Editing a nanobody against a VapC family toxin

The target is a type II toxin-antitoxin system VapC family toxin from Cyanophyceae, possibly a single domain of it.

Target sequence: MSHKKAYIDSGVLITAFQGIQSASIKAYQILNDENRQFASSRFVQLEVLPKATFNKQQEEIEFYETFFLAVNYWATDLEKIIQNAHEIAGTYGLAAMDALHVAAALQIRPLA

Starting nanobody, numbered sequentially along the chain: EVQLVESGGGLVQAGGSLRLSCVASGITYEPFYMAWYRQPPGNERDWVATILGRLTSYADSVKGRFTVSRDNAKNTLYLQMNSLEPEDTATYYCWDYQNKIWGQGTLVTVSS

Predicted complex (target, then binder):
Amino acid sequence: MSHKKAYIDSGVLITAFQGIQSASIKAYQILNDENRQFASSRFVQLEVLPKATFNKQQEEIEFYETFFLAVNYWATDLEKIIQNAHEIAGTYGLAAMDALHVAAALQIRPLA
Amino acid sequence: EVQLVESGGGLVQAGGSLRLSCVASGITYEPFYMAWYRQPPGNERDWVATILGRLTSYADSVKGRFTVSRDNAKNTLYLQMNSLEPEDTATYYCWDYQNKIWGQGTLVTVSS
Repeated sequence: MSHKKAYIDSGVLITAFQGIQSASIKAYQILNDENRQFASSRFVQLEVLPKATFNKQQEEIEFYETFFLAVNYWATDLEKIIQNAHEIAGTYGLAAMDALHVAAALQIRPLA
Repeated sequence: EVQLVESGGGLVQAGGSLRLSCVASGITYEPFYMAWYRQPPGNERDWVATILGRLTSYADSVKGRFTVSRDNAKNTLYLQMNSLEPEDTATYYCWDYQNKIWGQGTLVTVSS
């Protein structure tokens, strides 16, 4: 049985950390799905870790770090990601970070 | 009302073992997203271990000696502590990521 690859962006992690809300429950279900293999990028780390560090939220930091330890696939070709994000943002009118996440996800999981 | 109650602390000789329990009540969610922290006498609370559903992580100082686990049927989080050292002396707290609550703590004293 094949495992689903899922690129987990910062929004999913932040929503899961926020706690008891309907959106948080769905985020926890995604993160707890044993049939999923997780992908991420250093852009996600940059989005969530520095802010938690500045706010001295140790519990939040360790939540994110525990997720990052479990990531199976890292989008690591940062030069290509940035170049592709330029094209994606220009084509679809995306904000910079959204375009970077889309480009990182495409690097990890080329669609059939 | 959600409550966390730790137990299992006590006095133990260096090299010994203890198992801490954290019983959660008033919780109806299925994913078990929790952590152990400890507060040594006169110091700030330090992270020990995190469990996010199927994912676990440990502070470097306890890796290989401590194991976090859970029993969802009993709503109980465990911390198995082996090869205890005097530096492990602390009040141990469990933390619930979803409800953002702390337990009352259980004291572990490791004598040399």

No experiment supports the structures or binding outcomes described here; all are computed predictions.

Round 1 applied G53S/S57K/Y97R to the starting template, and the predicted effect was strongly negative. The variant could not be placed reliably on the target. In the template, Y97 in CDR3 lay against target F17, E59 and F63, while in CDR2, S57 hydrogen-bonded to target T66 and G53 grazed target N32. Replacing an aromatic ring and a small hydrogen-bonding residue with long, charged chains may have spoiled the fit, but the edits could not be judged separately.

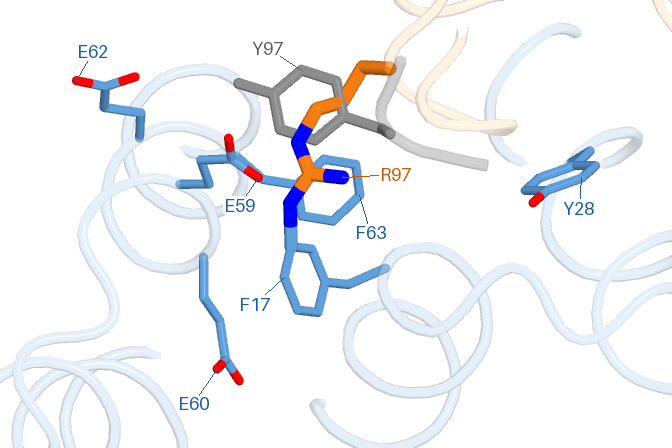
Y97R near target F17, E59 and F63, with the old side chain gray, the new one orange and target residues blue. Each close-up shows one of several predicted models, with close polar atoms joined by dashes; the text follows the consensus of the predictions, so the two can differ.

In round 2, Y33W/L52R/L55F was expected to give a weaker binder. The nanobody moved on the target: W33 in CDR1 reached target G19 but lacked the tyrosine's hydrogen bond to the target Y28 backbone, and F55 met target L31 instead of A70. R52 formed a salt bridge with target E59 and a hydrogen bond to the target F17 backbone. However, binder Y37 lost target E59, and binder R54 lost target E34 and R36. The attractive new salt bridge apparently did not repay the rearrangement.

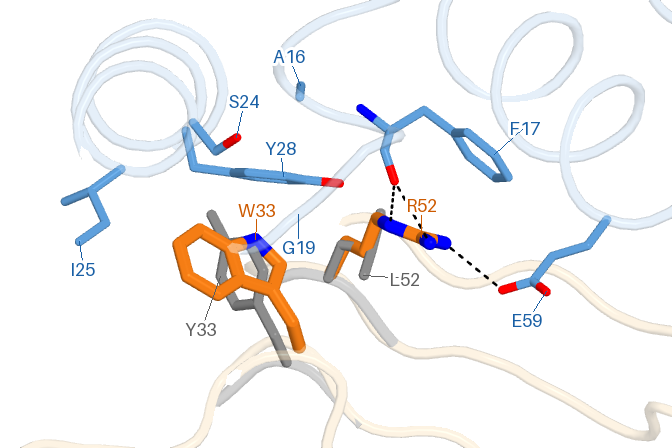
Y33W and L52R near target F17, G19, Y28 and E59, with the old binder laid onto the new pose.

Round 3 tested Y33A/K100D, which was expected to be a much weaker binder. No dependable complex emerged. Binder Y33 had engaged target Y28, and K100 in CDR3 had touched target F17 and hydrogen-bonded to its backbone. Alanine removes the ring, and aspartate cannot donate a side-chain hydrogen bond as lysine can, so either edit could have been costly.

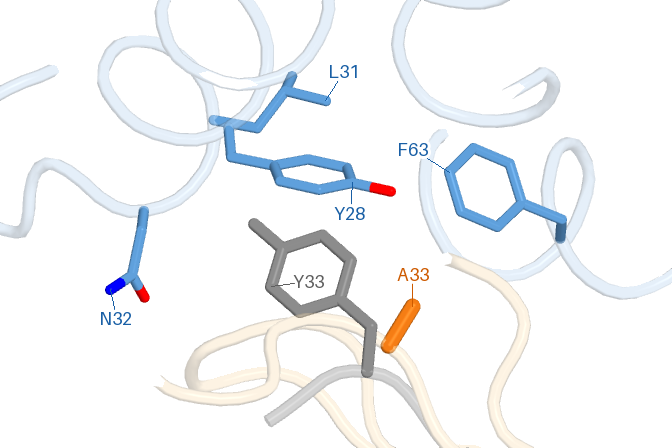
Y33A near target Y28, L31, N32 and F63.

Round 4 made the single edit G53A, with a negative predicted effect. The added methyl group turned a glancing touch with target N32 into a fuller contact, which does not explain the loss. Glycine permits backbone shapes that alanine disfavors, and that may have mattered in this version of CDR2.

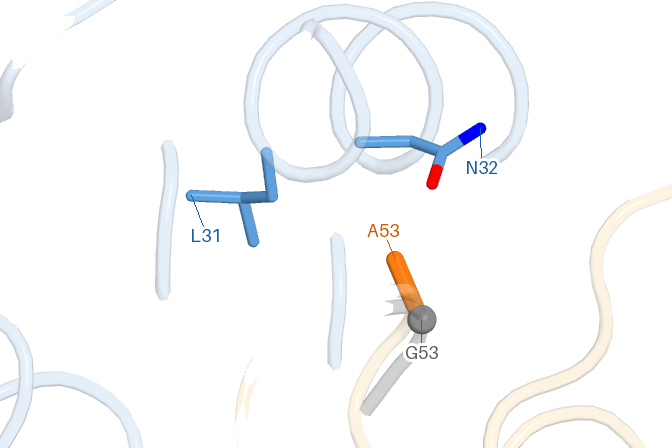
G53A beside target L31 and N32.

For Y33V/R54T in round 5, the prediction was a weaker binder. V33 touched target Y28 and F63, and binder F32 also reached target Y28. The short T54, though, only skimmed target N32 and E34, losing the arginine's hydrogen bond to the target R36 backbone. That bond, or the one Y33 had made to the target Y28 backbone, may have been missed. The starting design remained the template.

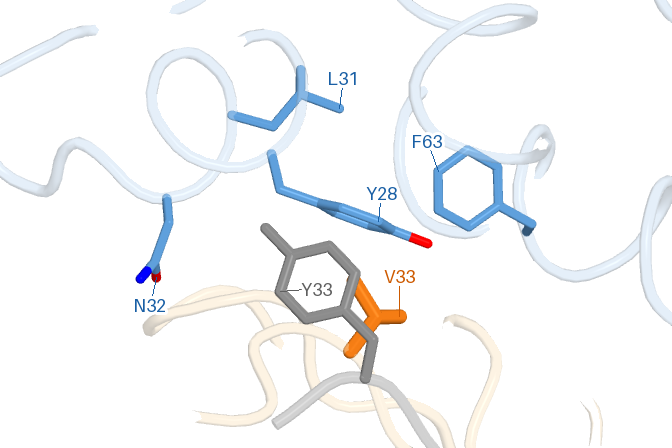
Y33V near target Y28, L31, N32 and F63.

Round 6 tried Y33F alone, and the predicted effect was positive. Removing the hydroxyl gave up the hydrogen bond to the target Y28 backbone, yet the ring now lay against target L31 and F63 as well as Y28. Binder P31 also gained contact with target N32. This largely hydrophobic patch seemed to suit a nonpolar ring better than one carrying a polar group. The variant became the template.

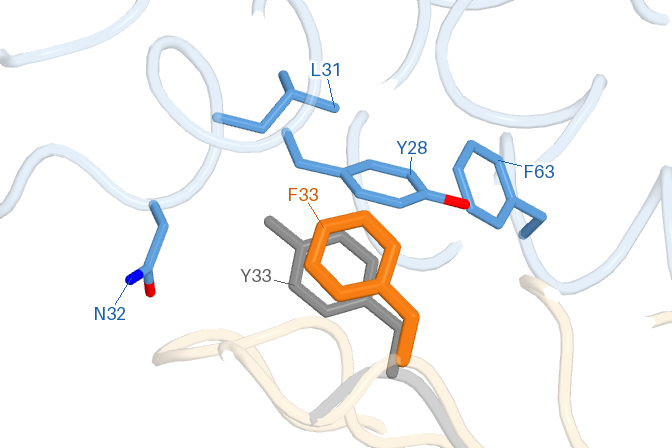
Y33F among target Y28, L31, N32 and F63.

In round 7 came P31I/Y97V/K100I, expected to be a far weaker binder. Its position on the target was left uncertain. The edits replaced the proline beside target N32, the ring against target F17, E59 and F63, and the lysine bonded to the target F17 backbone. Branched aliphatic side chains offer neither a ring's broad face nor a hydrogen bond, so hydrophobicity alone was probably insufficient.

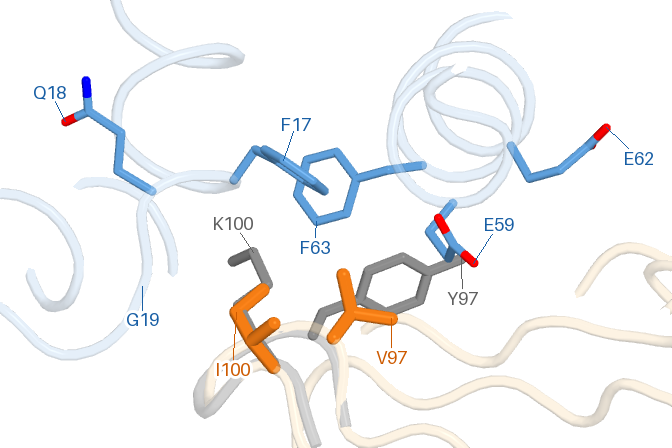
Y97V and K100I near target F17, E59 and F63, with the variant laid onto the earlier design's pose.

Round 8 combined L52S/G53A/Q98E and was expected to yield a stronger binder. In CDR3, E98 kept the glutamine's contact with target Y28 and added a hydrogen bond to target N32, whose amide is a natural partner for a carboxylate. A53 also met target N32, while S52 gave up the leucine's contact with target F63 and only brushed T66.

Nearby, binder F33 exchanged target L31 for T66, and binder Y29 reached target I25. Binder F32 replaced P31 against target N32, and binder R54 lost a backbone hydrogen bond to that residue. G53A had been unfavorable alone, so either its companions outweighed it or its effect depended on its surroundings. All three edits entered the template.

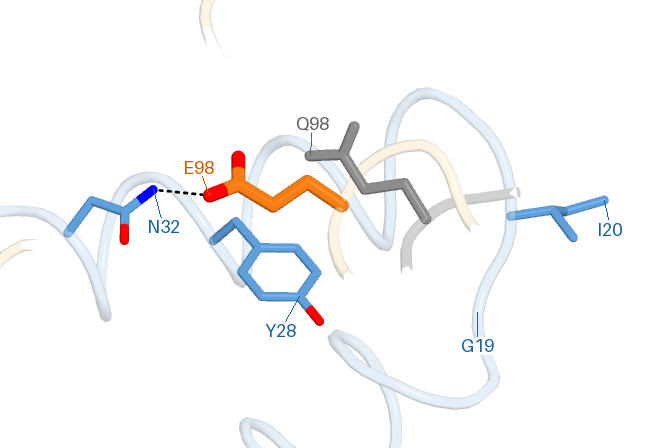
Q98E near target Y28 and N32.

The edits of round 9, Y29L/L55Y, had a strongly negative predicted effect. L29 in CDR1 had no lasting contact where the tyrosine had met target I25, and Y55 touched target L69 and A70 just as leucine had. Losses spread further: binder F33 left target T66, W47 lost its backbone hydrogen bond to target Q58, and Y97 lost its bond to the target E59 backbone. Edits at the rim appeared able to loosen the center.

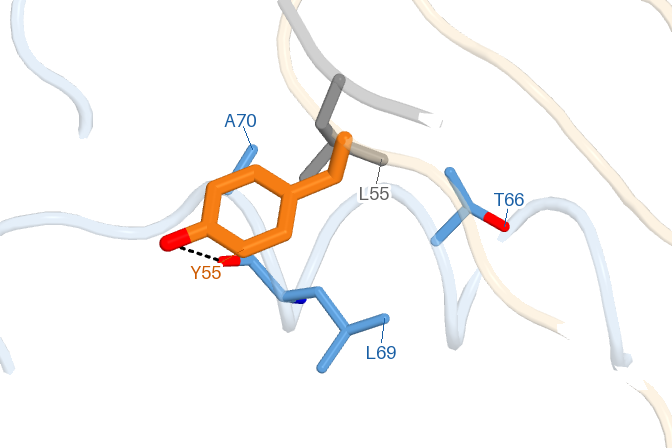
L55Y near target T66, L69 and A70.

Round 10 introduced F32Y/Y97W/E98M, and a much weaker binder was predicted. The modelling did not settle on a trustworthy complex. Binder F32 and E98 had both contacted target N32, and methionine is a poor substitute for glutamate as a hydrogen-bond acceptor. Tryptophan kept position 97 aromatic, but it is bulkier and lacks the hydroxyl that had bonded to the target E59 backbone.

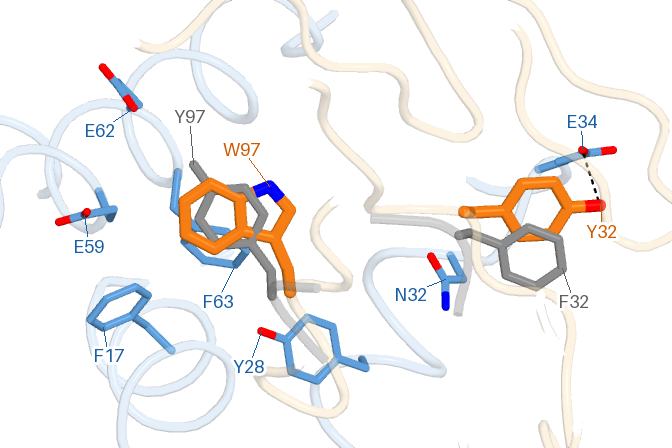
Y97W and F32Y near target F17, Y28, N32, E59 and F63.

With F32Q/R54H in round 11, the nanobody was expected to be a stronger binder. Q32 kept the contact with target N32, placing a polar amide beside another. H54 retained hydrogen bonds to the backbone of target D33 and R36 and still lay against F38, though it dropped the arginine's bond to target L31 and contact with A70. A less flexible histidine may hold the useful contacts at lower entropic cost, but neither edit was tested alone. Both were carried into the template.

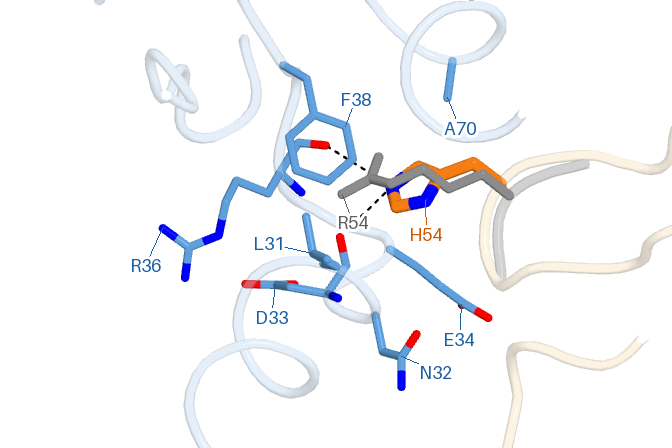
R54H near target L31, D33, R36, F38 and A70.

Round 12 turned to L55T/Y97D, whose predicted effect was sharply negative. No credible binding arrangement was found. Threonine offered less nonpolar surface than leucine to target L69 and A70. Aspartate removed the ring from target F17 and F63 and would have put a negative charge near target E59, a plausible source of repulsion.

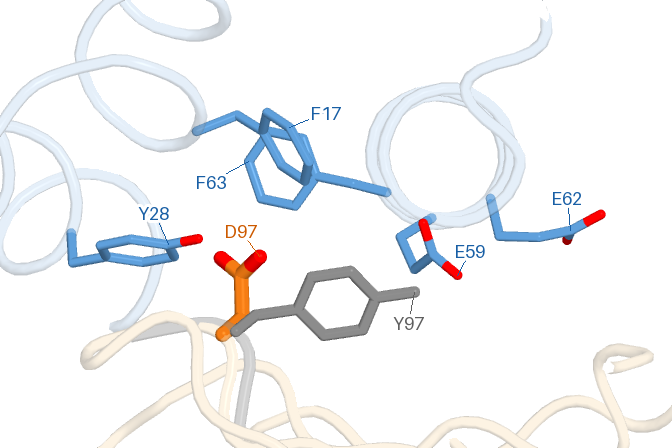
Y97D near target F17, E59, E62 and F63, with the variant laid onto the earlier design's pose.

In round 13, Y97F by itself was expected to make a far weaker binder. The nanobody shifted, and F97 lay against target E62 instead of F17, E59 and F63. The residue's hydrogen bonds to target Y28 and the E59 backbone disappeared, as did the bond from binder K100 to target S24. Since only a hydroxyl was removed, its bond to the target E59 backbone probably helped fix the whole orientation. The same chemical edit had been favorable at binder position 33, so a hydroxyl's value depended on its site.

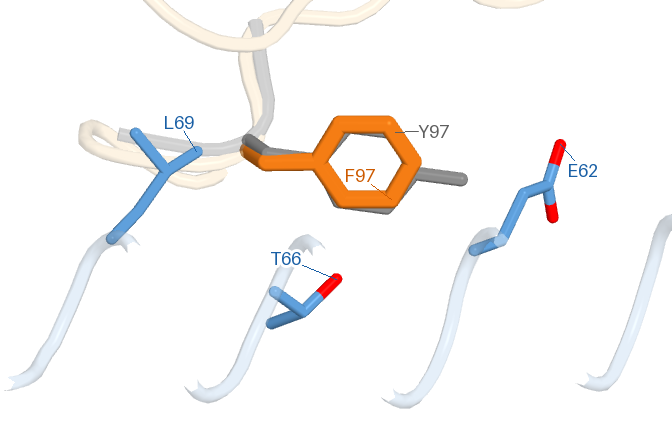
Y97F near target E62, T66 and L69, with the old binder laid onto the new pose.

Round 14 restored three starting residues with F33Y/H54R/E98Q, and the predicted effect was negative. Y33 kept the ring contacts and added a hydrogen bond to the target F63 backbone. R54 regained target L31 and A70, and Q98 still touched target Y28 and bonded to N32. These contacts did not account for the decline, and they showed that extra hydrogen bonds need not improve predicted binding.

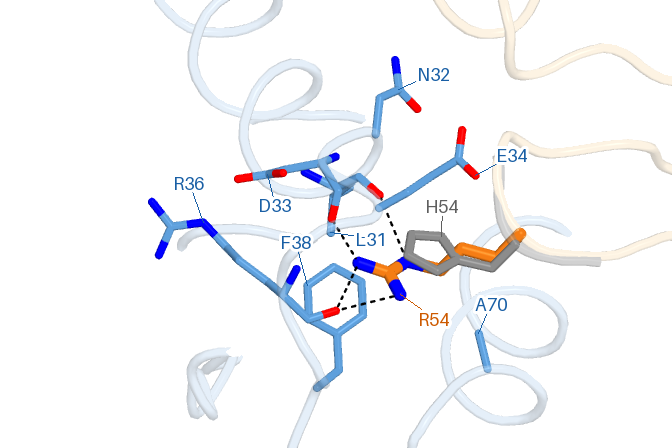
H54R near target L31, D33, R36, F38 and A70.

F33M/T50S/W95K, in round 15, was expected to be a much weaker binder. It had no reliable placement on the target. Methionine removed the rigid ring from target Y28, F63 and T66, and serine trimmed a methyl group from the CDR2 threonine beside target T66. Lysine at CDR3 position 95 might have paired with target E59, but any such attraction failed to rescue the combination.

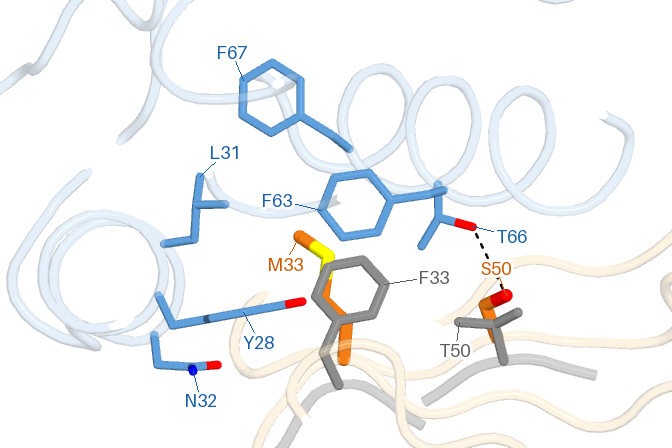
F33M and T50S near target Y28, F63 and T66.

Round 16 tested S52T, and the predicted effect was about neutral. Like serine, threonine only brushed target T66, so its extra methyl group seemed to find little to do. The template kept S52.

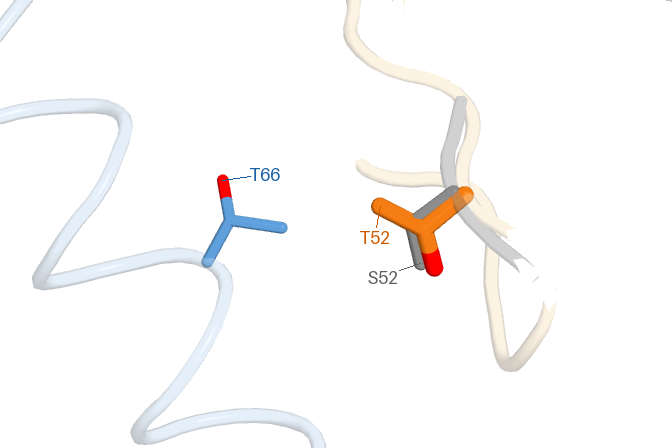
S52T beside target T66.

After W95L in round 17, predicted binding was essentially unchanged. Leucine rested against target E59 as tryptophan had, suggesting that this contact did not require a large aromatic ring. The template kept W95.

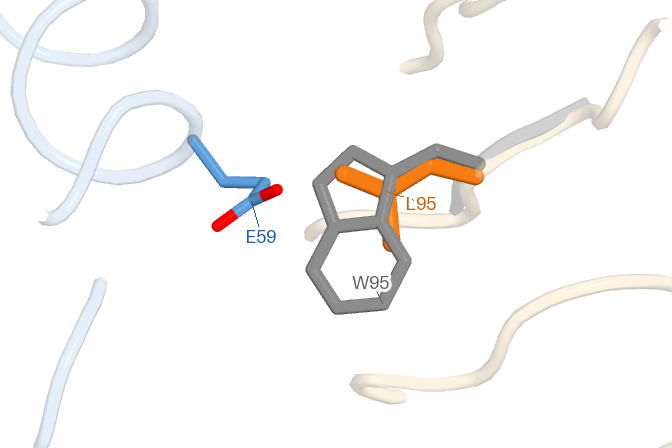
W95L beside target E59.

Round 18 made the edit E98Q alone, with a strongly negative predicted effect. The complex could no longer be modelled with confidence, whereas E98 had touched target Y28 and hydrogen-bonded to N32. A charged carboxylate may accept that bond more strongly than a neutral amide. Yet Q98 had made the same contacts in round 14, with a milder loss, so the size of this drop was unexplained and probably depended on context.

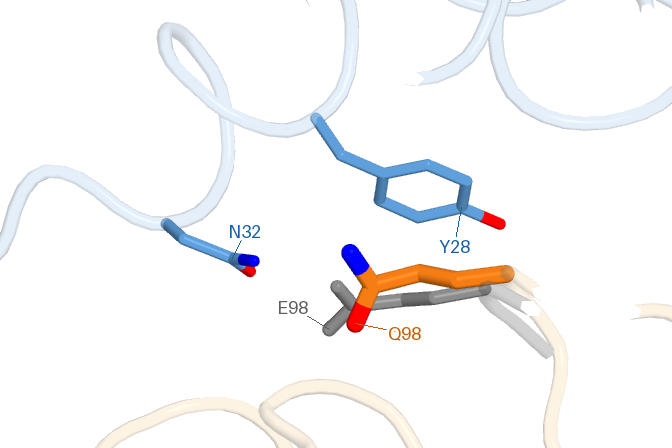
E98Q near target Y28 and N32, with the variant laid onto the earlier design's pose.

The best design overall was the template from round 11, carrying F32Q/Y33F/L52S/G53A/R54H/Q98E. It was expected to be a much stronger binder than the starting nanobody, and its interface was modelled with confidence.

Final sequence: EVQLVESGGGLVQAGGSLRLSCVASGITYEPQFMAWYRQPPGNERDWVATISAHLTSYADSVKGRFTVSRDNAKNTLYLQMNSLEPEDTATYYCWDYENKIWGQGTLVTVSS

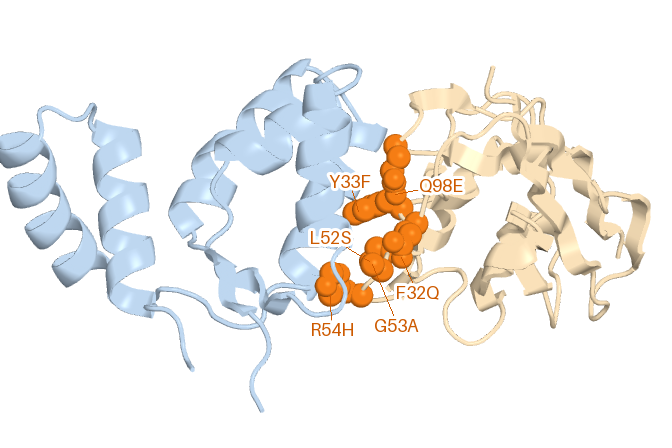
The whole final complex, with the target pale blue, the binder pale orange and side chains that differ from the start as orange spheres.

For this target, the predictions favored two aromatic binder residues against a mostly helical surface. Position 97 called for tyrosine, with its ring against target F17, E59 and F63 and its hydroxyl bonded to the E59 backbone. Position 33 did best with phenylalanine, against target Y28, F63 and T66. Around target N32, the predictions favored glutamate at binder position 98, accompanied by Q32 and A53, although those two helped only as parts of combinations.

At the edges, the favored binder used H54 to bond to the backbone of target D33 and R36, L55 to cover target L69 and A70, and K100 to bond to target A16 and S24. Its framework residues Y37, R45, W47 and W102 lined the target stretch containing Q58, E59 and E62. Binder position 52 accepted serine or threonine, and position 95 tryptophan or leucine. The predictions argued against replacing Y97, neutralizing E98, or keeping an edit merely because it added a salt bridge or hydrogen bond.